Designing a minibinder against a bacterial PD(D/E)XK endonuclease domain

The starting design is a 63-residue minibinder built from strands and helix, and modelling finds no reliable way for it to sit on its target, a bacterial PD(D/E)XK endonuclease domain-containing protein. Every structure and binding outcome here is predicted by computer, not measured.

Starting design: GRPRKMRRFRVKYKLGRGREAELEIEIDEDDVEDVRRTFLATLRAQLDVDPAEVDVALERVAQ

Target: MANPISENMVKGTIGELLVQTRLLQYGVQAAAPIKDSGNDLIALKGYAVKTIQVKTCTNQFHTPLDLPEKYHLVALVKLHEHDTELLLDQTKVYLVAKNQLVGLRVNCETDMAPFVISQKLVDGLFVEP

Predicted starting complex, target first:
Amino acid sequence: MANPISENMVKGTIGELLVQTRLLQYGVQAAAPIKDSGNDLIALKGYAVKTIQVKTCTNQFHTPLDLPEKYHLVALVKLHEHDTELLLDQTKVYLVAKNQLVGLRVNCETDMAPFVISQKLVDGLFVEP
Amino acid sequence: GRPRKMRRFRVKYKLGRGREAELEIEIDEDDVEDVRRTFLATLRAQLDVDPAEVDVALERVAQ
């Protein structure tokens, strides 16, 4: 029997899957890299390759913490929960480049409005070298 | 743009100290070498790794 998964691990995994789903919707293929590699996803569009940190929250939205020194993008996932059930159709995903995040103070979710994931945002972030 | 020749590839990569993994993705077969080079450069630059121990190989998945 496998070890039990904590509630936080389940939500984190759901967040990663939702980011992968949204990225795929916009033509980006993403997968988990090696365990303990310091990044949650490696993503590909054409031959542009980006590393992504995924941070998931349920109720309170705040500045992402515990980011490593090296990454390209942060995906912020806001899960909506009602009576212990996740309302996955109401989940929001924000995608921010490291250089954009460094100059940004995030106090609430509305501060992230410019970074709601979309085709236009993805196309601007995944420019082939 | 040009017509895409999308094929499924297995990307196998090593990060040193026995850390190995693979993933499968769709790649335009005309971009395979560009993908390999970009993937290798990204792993070397964006992860806590010894660049000399990083390797990336792509192989087409048989249908």
């Amino acid at each position: 029997m496998a070890n039990p998964i904590s509630e936080n691990m389940v939500k984190g995994t759901i967040g990663e899957l939702l980011v992968q789903t949204r990225l795929l919707q916009y033509g980006v293929q993403a997968a988990a890299p090696i365990k303990d590699s310091g990044n949650d996803l490696i993503a590909l569009k054409g031959y542009a390759v980006k590393t992504i940190q995924v941070k998931t929250c349920t109720n309170q939205f705040h500045t992402p913490l515990d980011l490593p020194e090296k990454y390209h993008l942060v995906a912020l996932v806001k899960l909506h929960e009602h009576d212990t059930e996740l309302l996955l159709d109401q989940t929001k995903v924000y995608l921010v480049a490291k250089n954009q995040l460094v100059g940004l103070r995030v106090n609430c979710e509305t501060d992230m409005a410019p970074f709601v994931i979309s085709q236009k945002l993805v196309d601007g972030l995944f420019v082939e070298p | 743009g040009r017509p895409r020749k999308m094929r499924r590839f297995r990307v196998k990569y090593k990060l040193g100290r026995g850390r190995e993994a693979e993933l499968e993705i769709e790649i335009d077969e005309d971009d395979v070498e560009d993908v390999r080079r970009t993937f290798l450069a990204t792993l070397r630059a964006q992860l806590d790794v010894d660049p000399a121990e990083v390797d990336v190989a792509l192989e087409r998945v048989a249908q």

All changes are in the binder. Each mutant is made from, and compared with, the best design so far, called the baseline.

Problem: What does Thr42Phe, in the binder's first helix, do?

Solution: It is computed to be unfavorable. A small polar side chain becomes a large ring, but neither version has a dependable pose to explain the result.

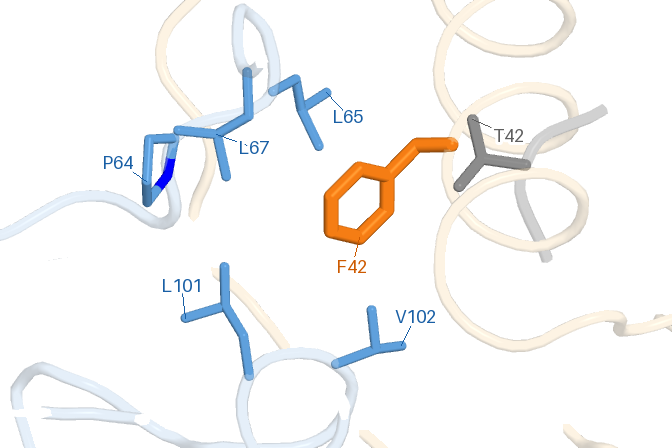
Thr42Phe near target Pro64, Leu65 and Leu67 (blue), with the old binder laid onto the new pose, the old side chain gray and the new one orange. Dashes in these pictures mark polar contacts in a single prediction; only those that persist from model to model count as bonds in the text.

Problem: How does Tyr13Arg fare in the first strand?

Solution: This mutant is computed to be unfavorable. It trades an aromatic ring for a positive charge, and the binder's placement stays uncertain.

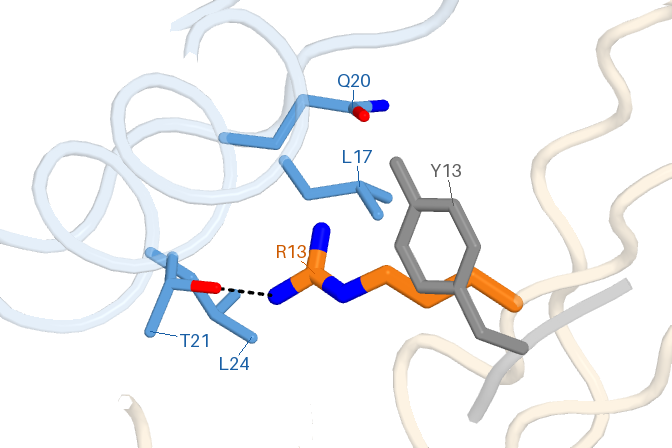
Tyr13Arg near target Leu17, Gln20 and Leu24, overlaid in the mutant's pose.

Problem: What comes of enlarging a helix ring with Phe39Trp?

Solution: The larger ring is computed to be unfavorable. With no trustworthy pose before or after, the cause is unknown.

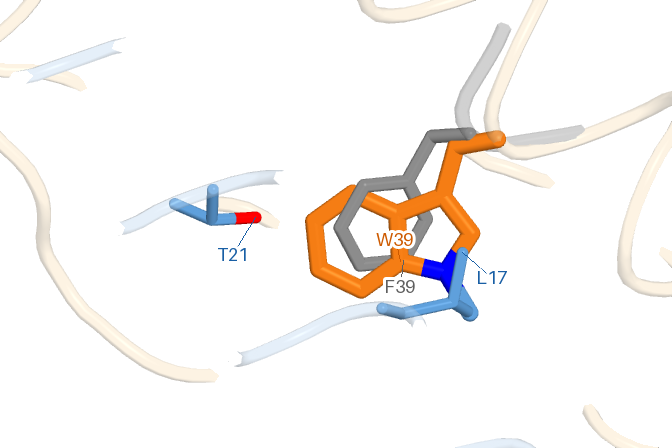
Phe39Trp near target Leu17 and Thr21, overlaid in the mutant's pose.

Problem: What about Asp34Ser in the helix with Asp48Leu in the following loop?

Solution: Together they are computed to be unfavorable. Two negative charges go, the binder still lacks a settled position, and the two effects cannot be separated.

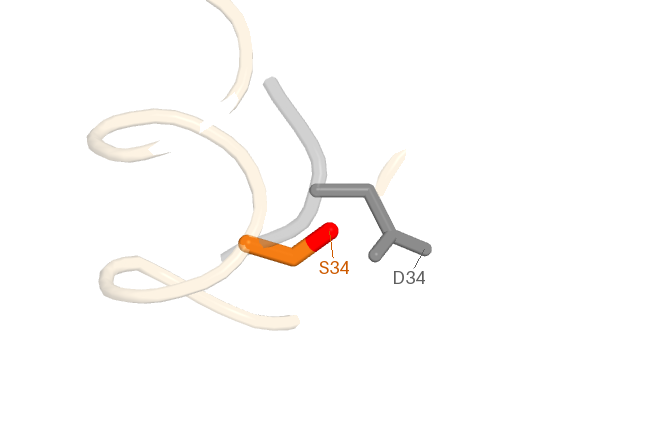
Asp34Ser, overlaid in the mutant's pose, with no target residue close enough to draw.

Problem: How does Glu20Met in the second strand combine with Gln46Asn at the helix's end?

Solution: The pair is computed to be favorable and becomes the baseline. A credible pose appears, in which Met20 makes a backbone-to-backbone hydrogen bond with target Ile34. Asn46 rests against target Thr51 and His72, hydrogen bonding to the former through backbone and also to the latter. Its short amide plausibly suits these polar neighbors, though either change could be responsible.

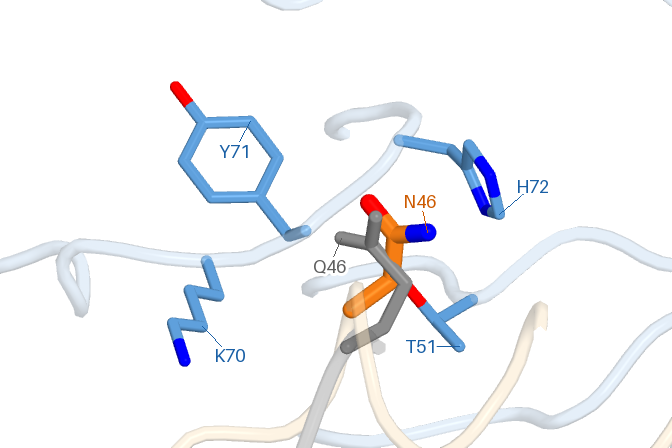
Gln46Asn with target Thr51, Lys70, Tyr71 and His72.

Problem: What happens with Tyr13Leu in the first strand and Ala45Trp in the helix?

Solution: The result is computed to be strongly unfavorable, and the pose becomes unreliable. In the baseline, Tyr13 lies against target Ile42 and Ala45 just brushes target Lys70. Leucine may not replace the ring's packing, or tryptophan may be too bulky.

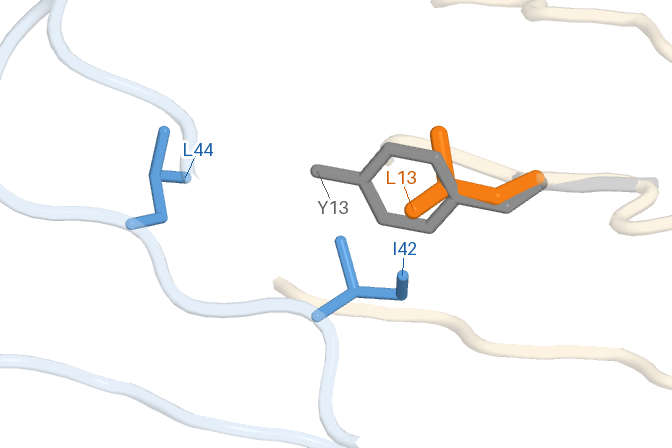
Tyr13Leu laid onto the baseline pose, near target Ile42 and Leu44.

Problem: How do two methionines fare, Leu23Met in the second strand and Asn46Met in the helix?

Solution: They are computed to be unfavorable here. Leu23 touches target Gln29, Ala30, Ala31 and Leu44, whereas Met23 keeps only Ala31. Met46 adds contact with target Lys70 and Tyr71 but gives up the hydrogen bonds to Thr51 and His72. The binder shifts, and its Arg19 loses a salt bridge to target Asp40. These losses may outweigh the new packing.

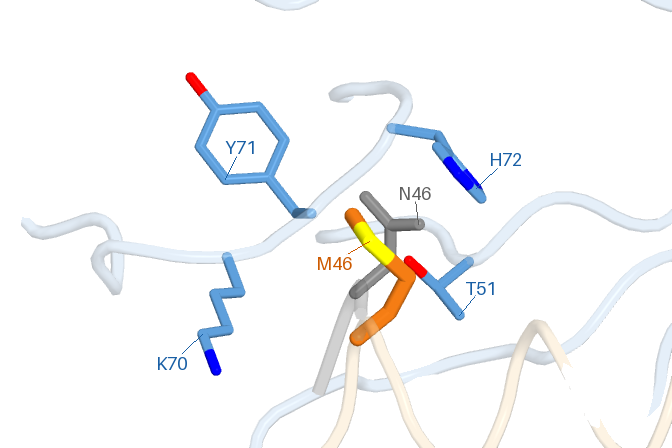
Asn46Met with target Thr51, Lys70, Tyr71 and His72.

Problem: What follows from Met20Glu, Phe39Thr and Asp48Leu, spanning strand, helix and loop?

Solution: This trio is computed to be strongly unfavorable and leaves no clear pose. Baseline Phe39 covers target Leu44, Tyr47 and Val49, a greasy patch that threonine is probably too small to fill. Leucine also cannot reproduce the hydrogen bonds from binder Asp48 to the backbone of target Glu69 and Lys70. No single change can be blamed.

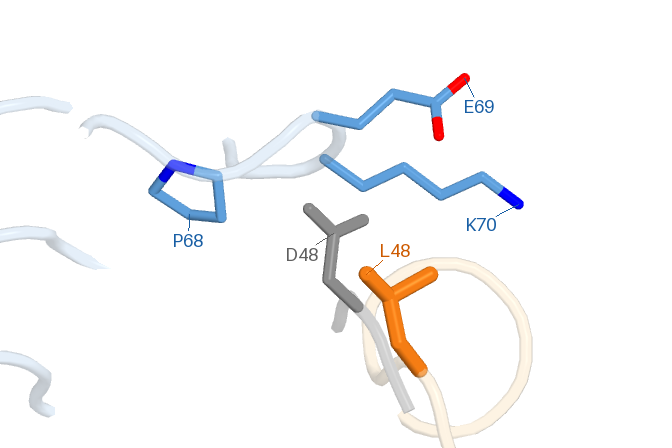
Asp48Leu with target Pro68, Glu69 and Lys70.

Problem: What does one extra carbon in the helix, Val35Leu, do?

Solution: It is computed to be strongly favorable and is carried forward. Valine reaches only target Tyr47, while leucine also reaches Leu44, probably filling this hydrophobic patch better. The pose shifts: binder Ile25 meets target Gln29 and binder Asp34 meets Tyr47, while the first strand loses packing against target Pro33 and Ile42.

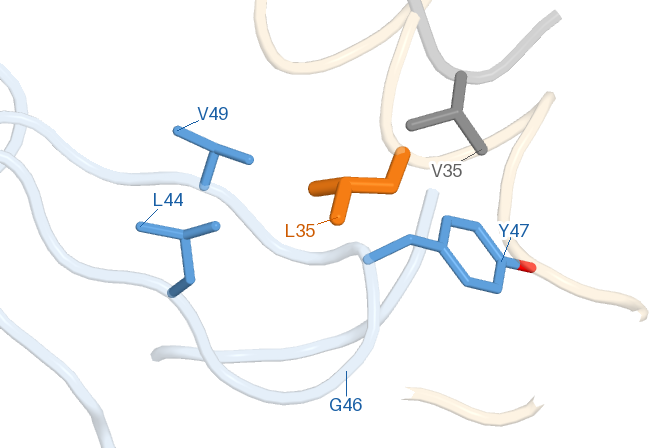
Val35Leu with target Leu44, Gly46, Tyr47 and Val49.

Problem: How does Ile27Val in the second strand fare with Asp48Tyr in the loop?

Solution: The combination is computed to be strongly unfavorable, with no dependable placement. In the baseline, Ile27 touches target Tyr47, and Asp48 now lies against target Ser37, their backbones hydrogen bonded. Trimming the first side chain or crowding the loop with a ring could each disturb this fit.

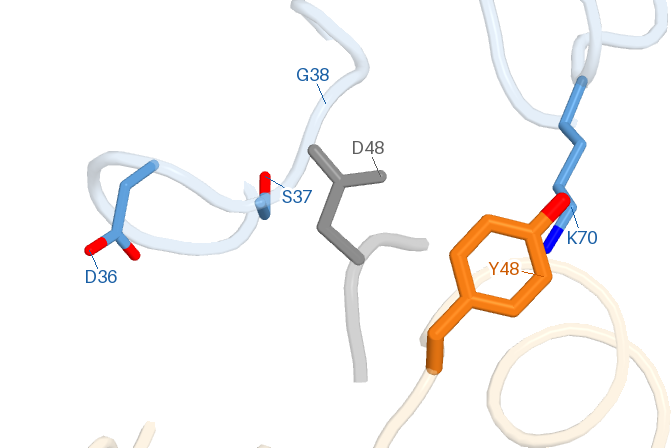
Asp48Tyr laid onto the baseline pose, near target Asp36, Ser37 and Gly38.

Problem: What if Leu23Met and Asn46Met return, joined by Leu43Ile in the helix?

Solution: This mutant is computed to be favorable and becomes the baseline. Leu23 only grazes target Leu44 in the current pose, whereas Met23 lies on Ala30 and Ala31. Met46 gives up hydrogen bonds to target Thr51 and His72 but keeps the packing against both, along with Lys70 and Tyr71, and a backbone hydrogen bond to Asn39. Binder position 43 hardly meets target Ile42 either way. The methionines' different showing this time may reflect the pose that comes with Leu35, or the added Ile43.

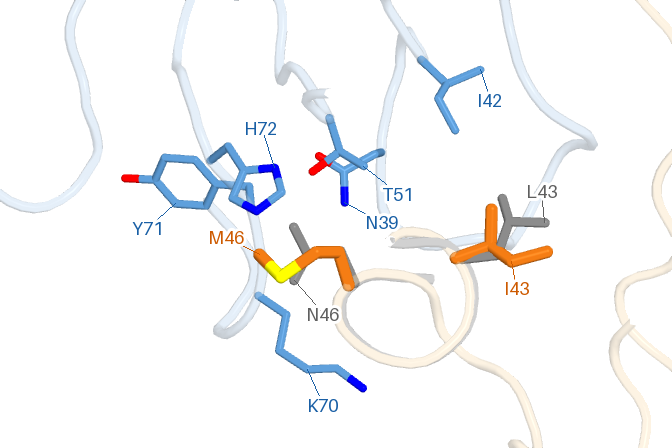
Asn46Met and Leu43Ile with target Asn39, Ile42, Thr51 and His72.

Problem: What does a ring in the second strand, Ile25Phe, bring?

Solution: The change is computed to be unfavorable. Both side chains touch target Gln29 and Leu44, but elsewhere binder Met23 leaves target Ala30, binder Leu47 leaves target Asn39, and binder Asp48 loses its backbone bond to target Ser37. The extra bulk may prop the surfaces apart.

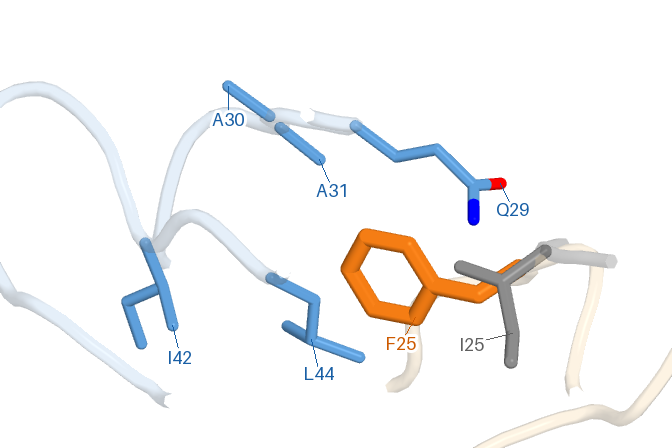
Ile25Phe with target Gln29, Ala30 and Leu44.

Problem: How does Asp34Leu fare in the helix?

Solution: Leucine here is computed to be strongly unfavorable. Both residues lean on target Tyr47, so the contacts do not explain the drop. The position may be exposed enough to prefer a charged side chain.

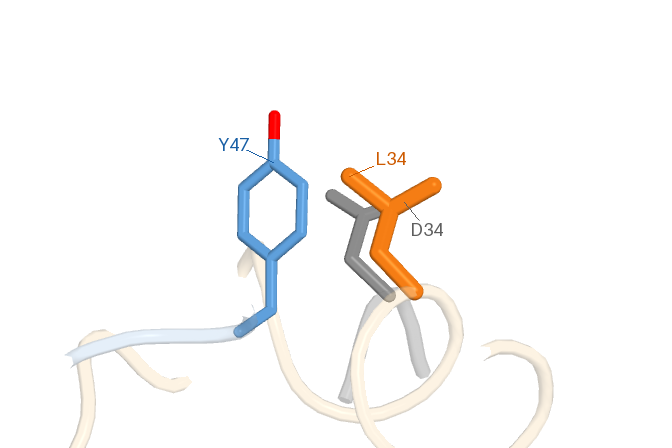
Asp34Leu with target Tyr47.

Problem: What about Phe39Thr and Thr42His in the helix, plus Asp48Leu in the loop?

Solution: Computed to be strongly unfavorable, this mutant has no reliable pose. Baseline Phe39 spans target Ile42, Leu44 and Val49, binder Thr42 also touches Val49, and binder Asp48 pairs with target Ser37. Losing the ring is a plausible cause, but it is not isolated.

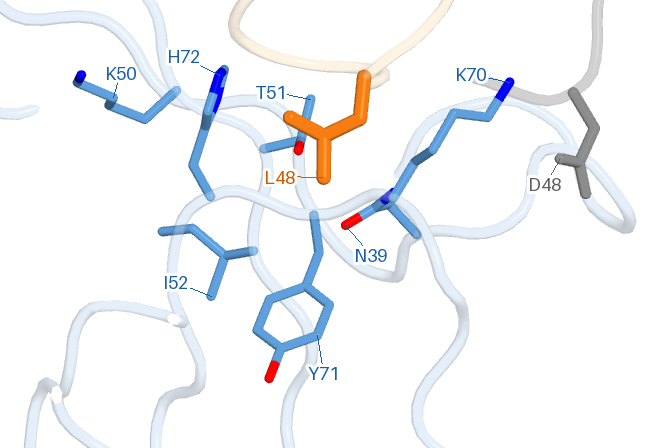
Asp48Leu laid onto the baseline pose, near target Asn39, Thr51 and Lys70.

Problem: What results from Met20Leu and Met23His in the second strand with Leu35Gln in the helix?

Solution: The set is computed to be strongly unfavorable, and the placement turns uncertain. Baseline Met20 only skims target Ile34, but Met23 covers target Ala30 and Ala31, and Leu35 covers target Leu44 and Tyr47. Polar replacements probably suit those nonpolar surfaces poorly, though their separate costs are unknown.

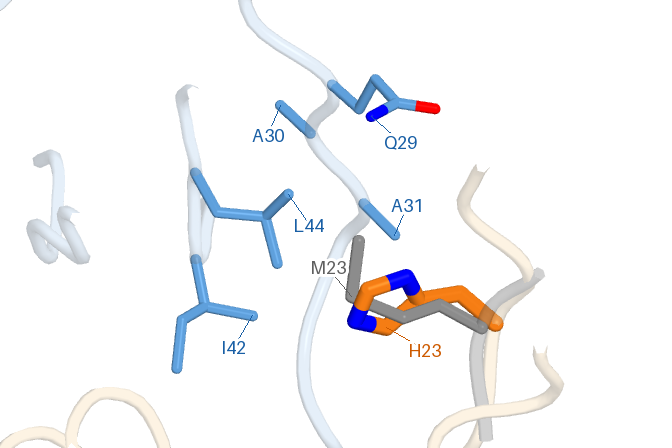
Met23His laid onto the baseline pose, near target Gln29, Ala30 and Ala31.

Problem: How do Tyr13Met in the first strand and Leu47Asn in the loop fare?

Solution: They are computed to be unfavorable. Met13 settles on target Ile42, which tyrosine only brushes. Leu47 rests on target Ser37 and Asn39, whereas Asn47 moves to Pro68 and Lys70, hydrogen bonding to the latter's backbone. The pose shifts and binder Leu15 leaves target Ile34. The new contacts apparently do not repay those lost.

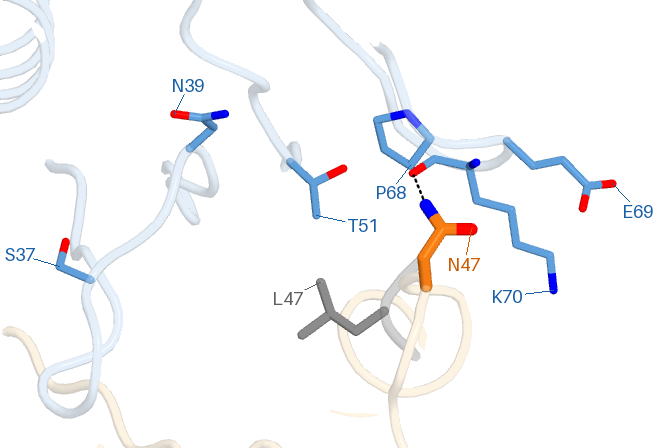
Leu47Asn with target Ser37, Asn39, Pro68 and Lys70.

Problem: What does Ile27Val do alone?

Solution: Removing this one carbon is computed to be strongly unfavorable. Either residue scarcely reaches target Gly46, so the interface offers no explanation. Isoleucine may help support the binder's own fold.

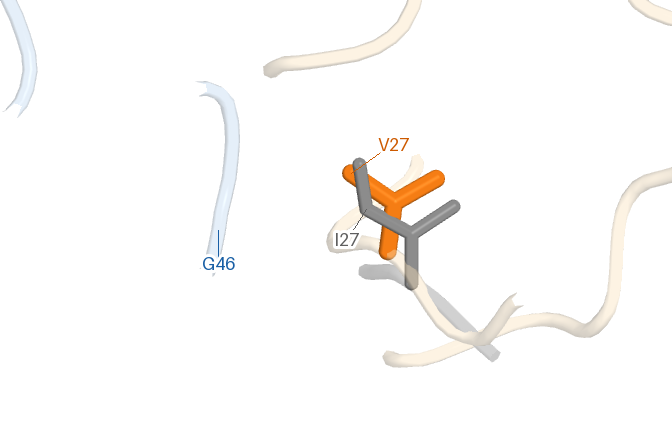
Ile27Val with target Gly46.

Problem: What is the effect of Leu35Ala in the helix?

Solution: It is computed to be strongly unfavorable. Alanine keeps target Tyr47 but loses Leu44, binder Thr38 comes off target Val49, and the second strand's contacts with target Gln29 rearrange. As with valine, the side chain seems too short to bridge the patch.

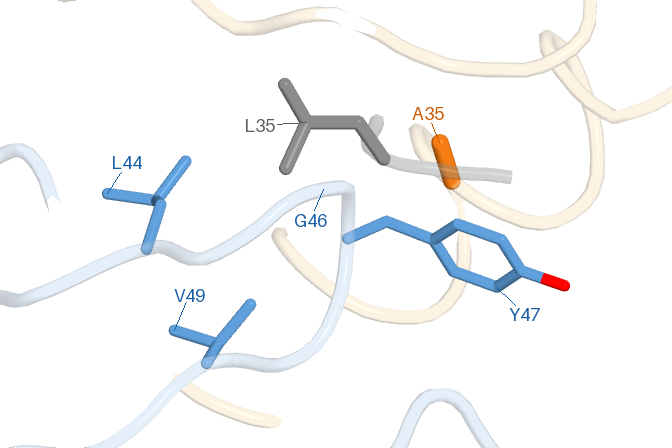
Leu35Ala with target Leu44, Tyr47 and Val49.

Problem: How does Ile25Lys in the second strand combine with Asp48Leu in the loop?

Solution: The pair is computed to be strongly unfavorable and yields no trustworthy pose. Lysine brings a charge to where Ile25 meets target Gln29 and Leu44, while leucine replaces the residue paired with target Ser37. Either could be costly.

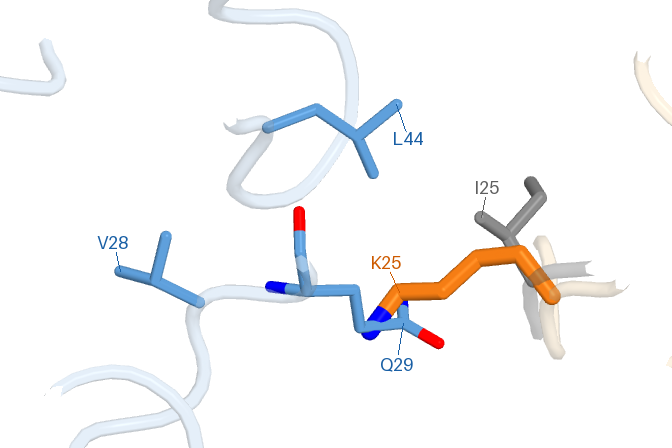
Ile25Lys laid onto the baseline pose, near target Val28, Gln29 and Leu44.

The best design overall carries Glu20Met, Leu23Met, Val35Leu, Leu43Ile and Gln46Met. It is computed to be far more favorable than the start, with a confidently predicted interface.

Final design: GRPRKMRRFRVKYKLGRGRMAEMEIEIDEDDVEDLRRTFLATIRAMLDVDPAEVDVALERVAQ

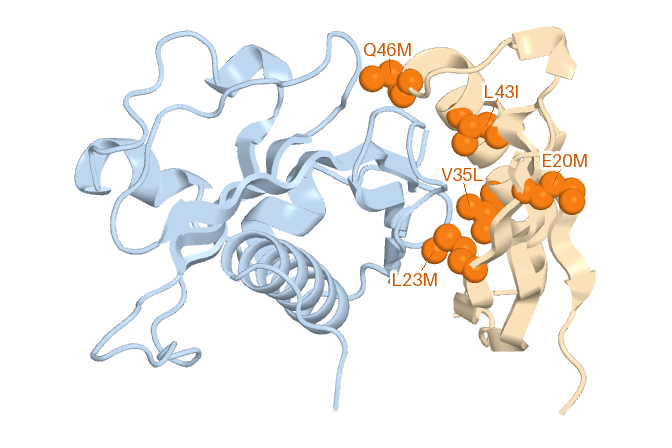
The whole final complex, with the target pale blue, the binder pale orange and the side chains that differ from the start as orange spheres.

The predictions favor a binder that covers the target's hydrophobic patch of Ile42, Leu44, Tyr47 and Val49. The clearest preference is at binder position 35, where leucine is long enough to reach both Leu44 and Tyr47. Binder Phe39 lays a ring across the patch, with Thr38 and Thr42 alongside. In the strands, binder Met23 and Ile25 supply medium-sized nonpolar side chains to target Gln29 through Ala31 and Leu44, while binder Leu15, Arg19 and Ala21 surround target Ile34.

Binder Met46 packs among target Thr51, Lys70, Tyr71 and His72, although the methionine pair is favored in only one of the two settings tried. Binder Leu47 and Asp48 meet the target loop at Ser37 and Asn39. Every mutant replacing Asp48 is computed to be unfavorable, but each carries other changes too.

The predictions argue against shortening binder Leu35 or Ile27, enlarging Ile25 to a ring, or making Asp34 hydrophobic. Less directly, they also disfavor polar or charged side chains at binder positions 23, 25, 35 and 39.